The target is the antitoxin SocA-like Panacea domain-containing protein from Acetobacter.

Target sequence: MADVKEVAKWFLAAVDRQSGEAITHLKLQKLIYYAQAWYLALEKQALFPDHLEAWAHGPVCRAVYETYRDYGWDALPAPDDGIDLLQCEIDHLEMVMDAYGDMSAKKLEHLTHREEPWMEARGDLPAEARCNKKISQSTMASFYTQVYQSAQADG

Starting binder: MRKINMTDLYLVAVYQIIALLADRDDEEARRSRRRLLDLARRIEASGGRDPALWREIKRELNAQ

Predicted structure:
Amino acid sequence: MADVKEVAKWFLAAVDRQSGEAITHLKLQKLIYYAQAWYLALEKQALFPDHLEAWAHGPVCRAVYETYRDYGWDALPAPDDGIDLLQCEIDHLEMVMDAYGDMSAKKLEHLTHREEPWMEARGDLPAEARCNKKISQSTMASFYTQVYQSAQADG
Amino acid sequence: MRKINMTDLYLVAVYQIIALLADRDDEEARRSRRRLLDLARRIEASGGRDPALWREIKRELNAQ
């Protein structure tokens, strides 16, 4: 399994800062969520051992939150040290970045709010309610497997 | 496990956005859904190797 902090560093390193692009904490969390979700669906195992929690603005990995919380609303910096990931993990993160990396944090939040894993963890809670319940990895695996299979059947 | 085709994940992301747009009942959302569906079919027909089609999809997504 990968260290989720190395996954976070990879996404921060992948941002094209020379073009003026930036990444906020909210967007980083959504990319990390989809990295885990698609690894569970496609590789049949977790990418990292950490759980995602069903916060009001979408899924959050607490370890990543604690690492970057002091940046507040500011853009997150590129890492200044090496990244320790296997090539197969990097290949996976490249696919995730290609698919979701140009979507706004708000659009990614809307996607997660409509999808079973986040909704299941929220239950009957109002959309704005505070919640730290863990999102089921088995629900993530089954839901995104079905999404993938539906896309292939239509194609 | 079979290696995942990049085109497949791009198409999944497009279908996620099409589903999101289905909740809106305005002309812009309907037009965007039709255009995204057309672009998805063209990517499938081209085997996913046309960066210009992916740029059109991303442009359409950013218009929302």

Every structure and every conclusion about binding here comes from computational prediction, not from measurement.

We begin with Val12 to Trp and Gln16 to Tyr, both in the binder's first helix. The starting design, our incumbent, cannot be placed reliably on the target, so neither residue has a known partner. Is this variant a better binder?

Prediction: No, a poorer one. Its placement is also uncertain, so no contact explains why these larger, aromatic side chains fare worse.

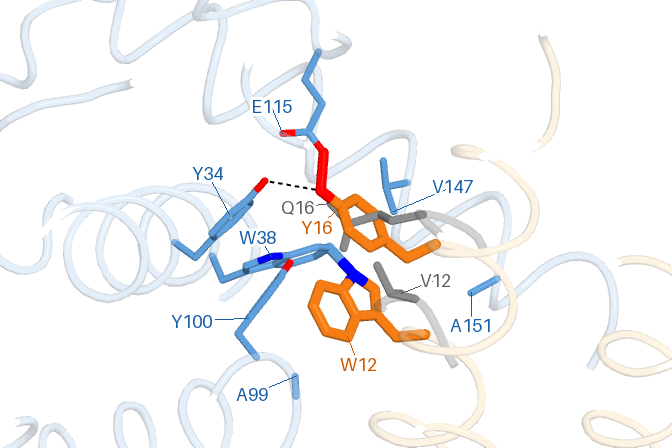
Val12 to Trp and Gln16 to Tyr with target Trp38, Tyr100 and Glu115; old side chains are gray, new ones orange and target residues blue. These views use one predicted model apiece and draw its polar contacts as dashes; the text goes by what most predictions agree on, which may be fewer bonds.

Assume instead Gln16 to Gly and Leu20 to Gln, again first-helix residues without known partners. Does binding drop?

Prediction: Yes, it is expected to drop, and the binder remains unplaced. Glycine may loosen the helix, and glutamine gives up a hydrophobic side chain, but the two effects cannot be separated.

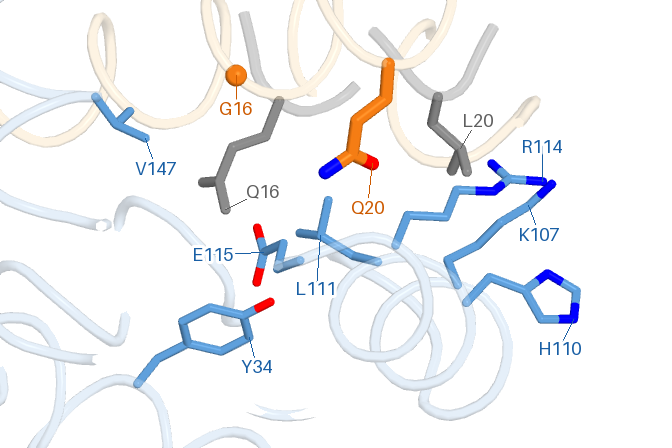
Gln16 to Gly and Leu20 to Gln with target Lys107, His110, Leu111 and Arg114.

Do Val12 to Leu and Asp23 to Tyr, on the same unplaced helix, strengthen or weaken binding?

Prediction: They weaken it in the model. The pair adds bulk and removes a negative charge, but no trustworthy contacts show which matters.

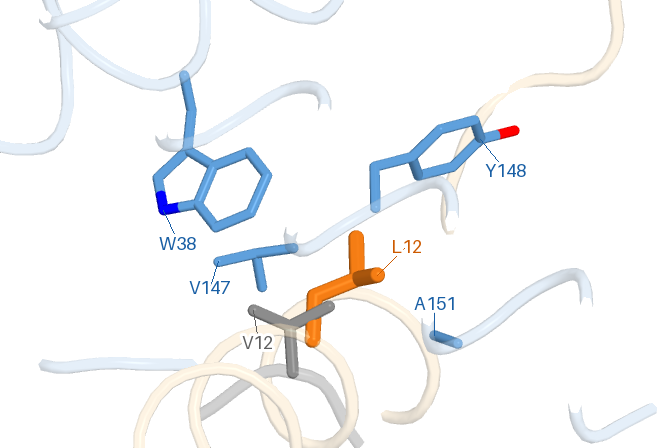
Val12 to Leu with target Trp38, Val147 and Tyr148.

Arg2 sits in the binder's opening loop, with no established contact. Does Arg2 to Lys give a better binder than the incumbent?

Prediction: No, the two are on par, and neither docks convincingly. Keeping a long, positive side chain probably changes little.

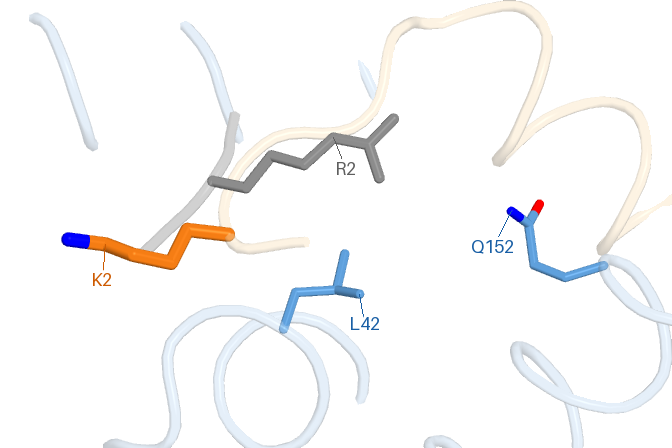
Arg2 to Lys with target Leu42 and Gln152.

Suppose we return to the first helix, its partners still unknown, with Val12 to His and Gln16 to Arg. Does binding fall?

Prediction: Yes, computed binding falls, with no dependable structure to say why. Polar replacements lose at this pair of positions just as the large aromatic ones do.

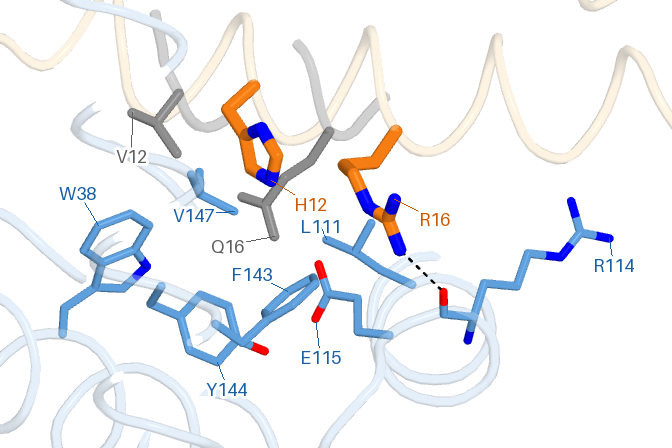
Val12 to His and Gln16 to Arg with target Trp38, Arg114 and Glu115.

Leu9, near the start of that helix, has no assigned partner either. Does Leu9 to Asp make binding stronger or weaker?

Prediction: Weaker, and the modelled position stays doubtful. A short, charged side chain may be a poor substitute for leucine's hydrophobic surface.

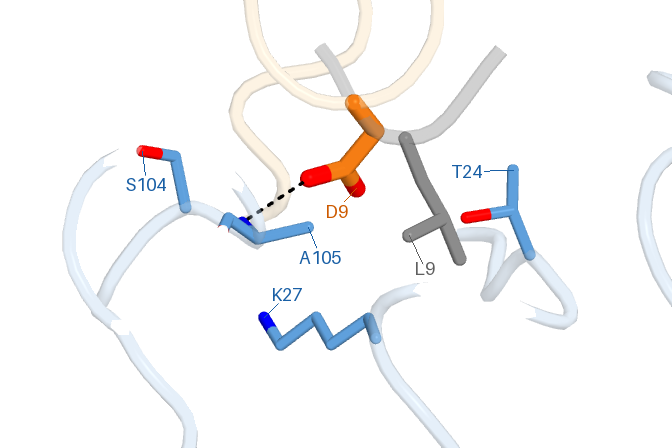
Leu9 to Asp with target Thr24, Lys27 and Ser104, the old binder laid onto the new pose.

Take Ile4 to Met in the opening loop with Gln16 to Trp in the first helix, neither with known contacts. Does this variant beat the incumbent?

Prediction: No, it is the poorer binder, with no reliable interface to explain it. Every variant replacing Gln16 has lost, though always with a second mutation present.

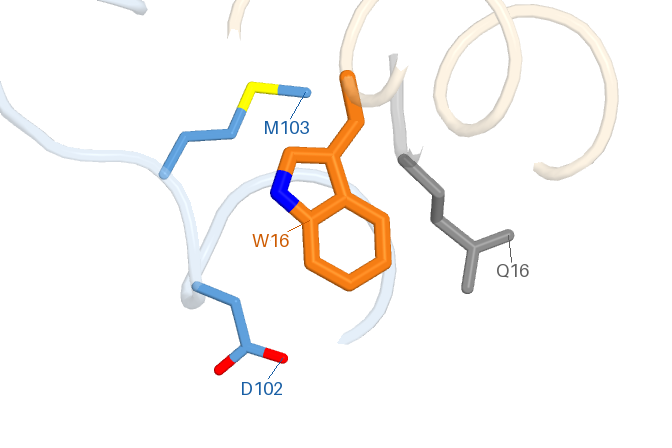
Gln16 to Trp with target Asp102 and Met103, the old binder laid onto the new pose.

Assume Asp8 to Ala, just before the first helix, with Leu9 to Ile and Asp23 to Asn inside it, all without known partners. Does binding decline?

Prediction: Yes, it is expected to decline. Two negative charges go, and isoleucine generally suits a helix less well than leucine, but the uncertain placement leaves the cause open.

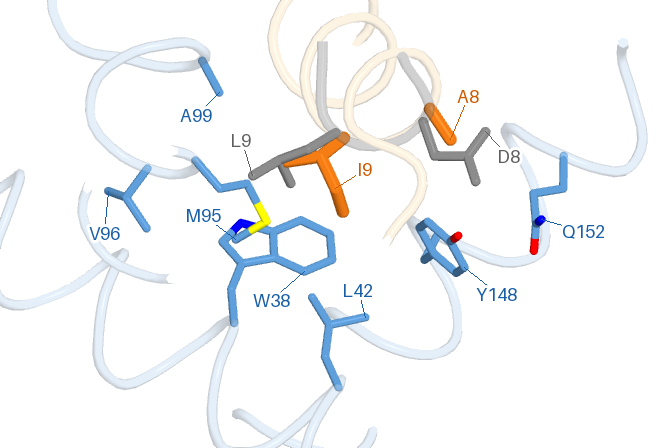
Asp8 to Ala and Leu9 to Ile with target Trp38, Met95, Val96 and Tyr148.

Now combine Leu9 to Ile with Glu44 to Tyr in the second helix and Lys58 to Arg in the third, none with established contacts. Is binding strengthened or weakened?

Prediction: Weakened, again without a credible docked position. Ile9 is common to this loss and the previous one, which casts suspicion on it without isolating it.

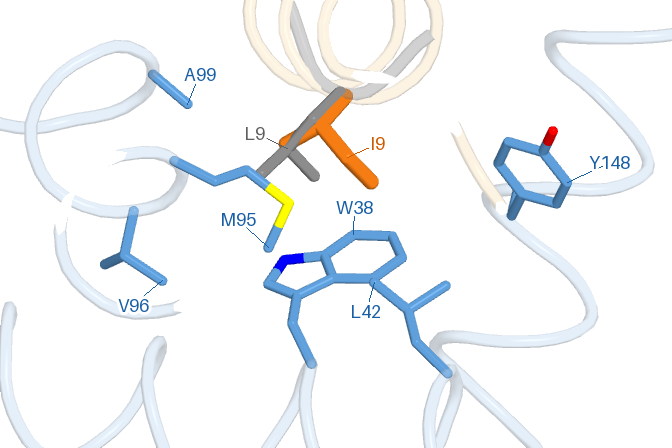
Leu9 to Ile with target Trp38, Met95, Val96 and Ala99.

What about Glu44 to Gly and Leu61 to Gly, in the second and third helices, where partners are likewise unknown? Is this a better binder?

Prediction: No, a poorer one, and still unplaced. Glycines make helices more flexible, so the cost may lie in the binder's own fold.

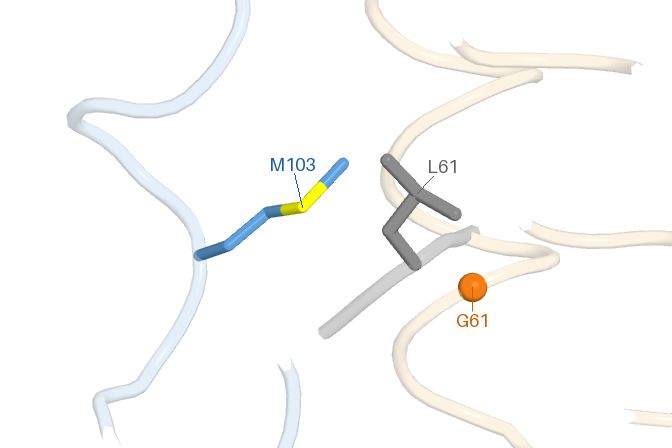
Leu61 to Gly with target Met103.

Suppose we introduce Tyr10 to Arg, at another first-helix position with no known partner. Does binding drop?

Prediction: No, it is computed to rise greatly, and this variant becomes the incumbent. The binder now has a defined place, with Arg10 lying against the target's Asp98 and Ala99. As the only mutation, it earns the credit. A flexible, positive side chain plausibly suits the acidic Asp98 better than a rigid ring does, although no salt bridge appears.

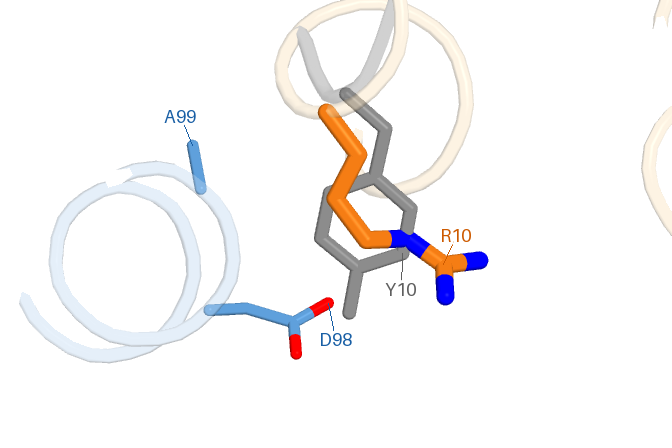
Tyr10 to Arg with target Asp98 and Ala99.

Next come Met1 to Gln and Asn62 to Arg. Met1, at the binder's tip, makes no lasting contact, while Asn62, in the third helix, only grazes the target's Asp102. Do they strengthen or weaken binding?

Prediction: They strengthen it in the model, and both are carried forward. Arg62 rests against the target's Asp102 and forms salt bridges with it and with Glu21, while Gln1 stays free. Arginine's reach and charge are the likely explanation, though it is not tested alone.

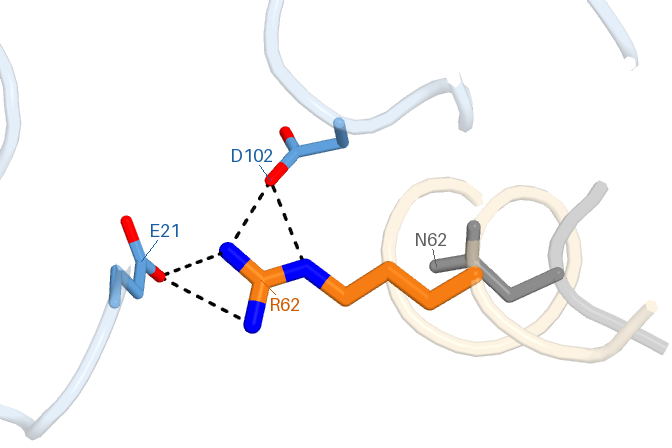
Asn62 to Arg with target Glu21 and Asp102.

Consider Leu20 to Gln with Leu61 to Glu. Leu20 nestles among the target's Lys107, His110, Leu111 and Arg114, and Leu61 brushes its Asp102 and Met103. Is this version a better binder than the incumbent?

Prediction: No, a poorer one. Gln20 keeps its other neighbours but loses the target's Lys107, and Glu61 has no steady partner. Both sites probably prefer hydrophobic side chains, and the target's Asp102 may repel glutamate. That would fit the earlier losses involving Gln20 and Gly61.

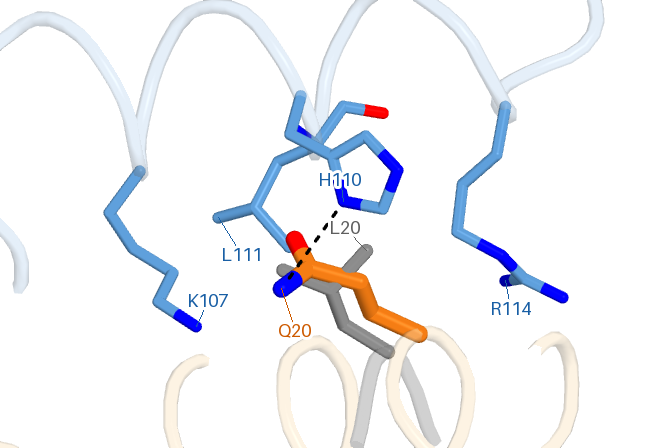
Leu20 to Gln with target Lys107, His110, Leu111 and Arg114.

The binder's terminal Gln64 leans on the target's Lys107. If we introduce Gln64 to His, does binding fall?

Prediction: No, it is expected to stay level, so Gln64 remains. His64 only skims the target's Ser104 and Lys107, while the backbone of the binder's Leu61 gains a hydrogen bond to Lys107. The gain and loss may cancel.

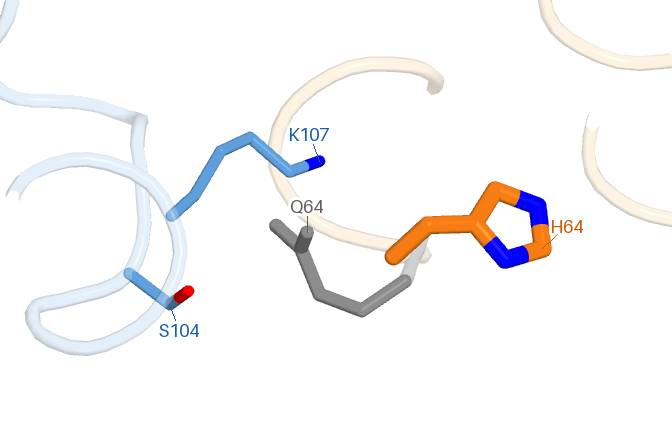
Gln64 to His with target Ser104 and Lys107.

Now take Asp23 to Glu, Lys58 to Arg and Leu61 to Ile. Asp23 has a salt bridge to the target's Arg114. Lys58 lies against the target's Asp102 and pairs with its charge, and Leu61 lightly touches Asp102 and Met103. Is binding strengthened or weakened?

Prediction: Strengthened, and all three join the incumbent. The longer Glu23 keeps the salt bridge and also lies along the target's Arg114, while Ile61 settles against its Asp102 and Met103. Arg58 still touches Asp102 but without the salt bridge, and the binder's Ile17 loses contact with the target's Leu111. Closer packing seems to outweigh those losses, though no single mutation can claim the gain.

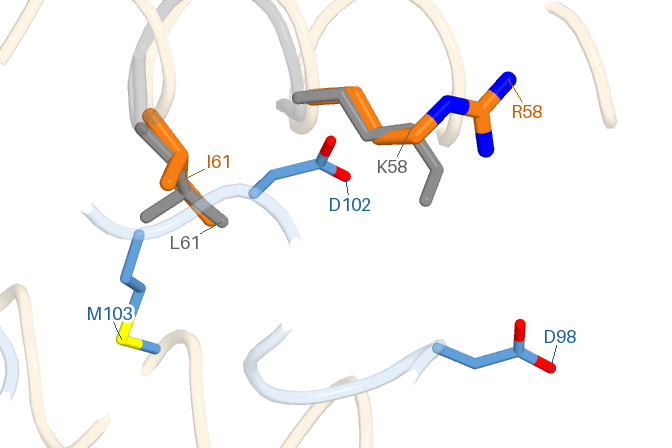
Lys58 to Arg and Leu61 to Ile with target Asp98, Asp102 and Met103.

Neither Arg2 nor Lys3, in the opening loop, holds on to the target. Do Arg2 to Leu and Lys3 to His make a better binder?

Prediction: No, they leave it on par, and neither is kept. Leu2 reaches the target's Tyr148 and His3 stays free. A contact from a probably mobile end may be worth little.

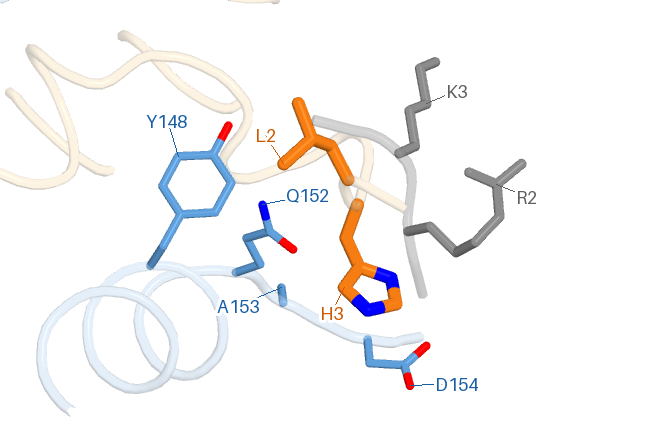
Arg2 to Leu and Lys3 to His with target Tyr148 and Gln152, the old binder laid onto the new pose.

Assume Lys3 to His with Asn5 to Thr. In that same loop, Lys3 has no steady partner and Asn5 just grazes the target's Tyr148. Does binding drop?

Prediction: No, computed binding holds level, and the incumbent stays. Neither new residue keeps contact with the target, suggesting that the light touch of Asn5 contributes little.

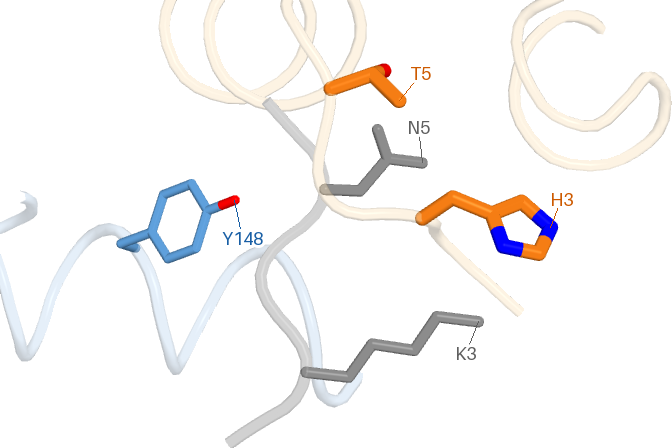
Lys3 to His and Asn5 to Thr with target Tyr148.

Try Arg2 to Leu with Ile17 to Phe. Arg2 has no lasting partner, while Ile17, in the first helix, sits against the target's Met103 and Lys107. Does the pair strengthen or weaken binding?

Prediction: It strengthens modelled binding, and both mutations are kept. Phe17 retains the same neighbours, and Leu2 makes no steady contact this time. The backbone of the binder's Met6 gains a hydrogen bond to the target's Tyr148, and Gln64 trades its packing against the target's Lys107 for a backbone hydrogen bond. A broad ring may cover the methionine and the lysine's hydrocarbon stem better. Leu2 brought no gain alongside His3, which points toward Phe17 without proving it.

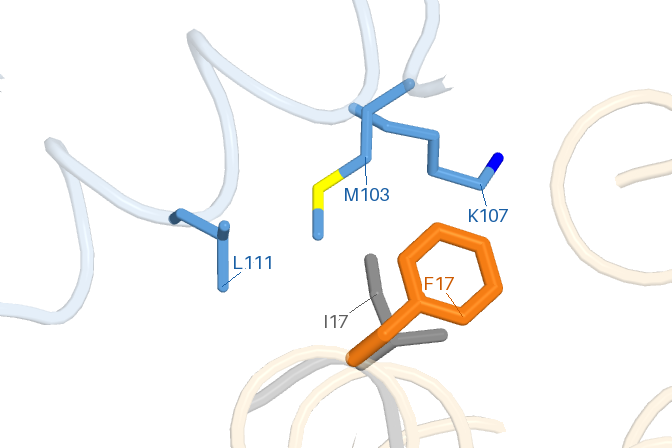
Ile17 to Phe with target Met103, Lys107 and Leu111.

This variant is the best overall, predicted to bind far better than the start and with a confidently modelled interface. It carries Met1 to Gln, Arg2 to Leu, Tyr10 to Arg, Ile17 to Phe, Asp23 to Glu, Lys58 to Arg, Leu61 to Ile and Asn62 to Arg.

Final binder: QLKINMTDLRLVAVYQFIALLAERDDEEARRSRRRLLDLARRIEASGGRDPALWREIRREIRAQ

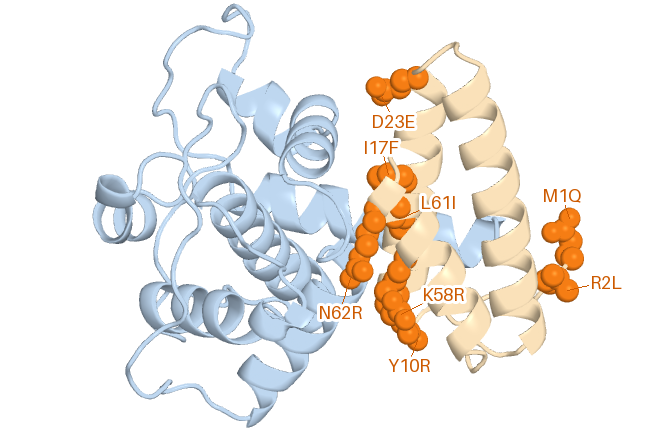
The whole final complex, with the target pale blue, the binder pale orange and side chains that differ from the start as orange spheres.

So what does this target want? The predictions favor a hydrophobic face along the binder's first helix. Leu9 meets the target's Trp38, Met95, Val96 and Ala99; Val12 its Trp38; Ala13 its Ala99 and Tyr100; Phe17 its Met103 and Lys107; and Leu20 its Lys107, His110 and Leu111. Amid these, the binder's polar Gln16 hydrogen-bonds to the target's Tyr100 and Glu115. From the third helix, Ile61 adds packing against the target's Asp102 and Met103, while the backbones of the binder's Met6 and Thr7 hold the target's Tyr148.

Around that face, the predictions favor long side chains of complementary charge: Arg10 beside the target's Asp98, the clearest single gain; Arg62 between its Glu21 and Asp102; and Glu23 against its Arg114. The binder's Arg24 sits near the like-charged target Lys107, a possible weakness left untested.

They argue against aspartate at binder position 9 and, less firmly because the mutations come in combinations, against replacing Val12 or Gln16, putting polar side chains at 20 or 61, or introducing glycine into the helices. The swaps tried at binder positions 2, 3, 5 and 64 offer little predicted gain of their own.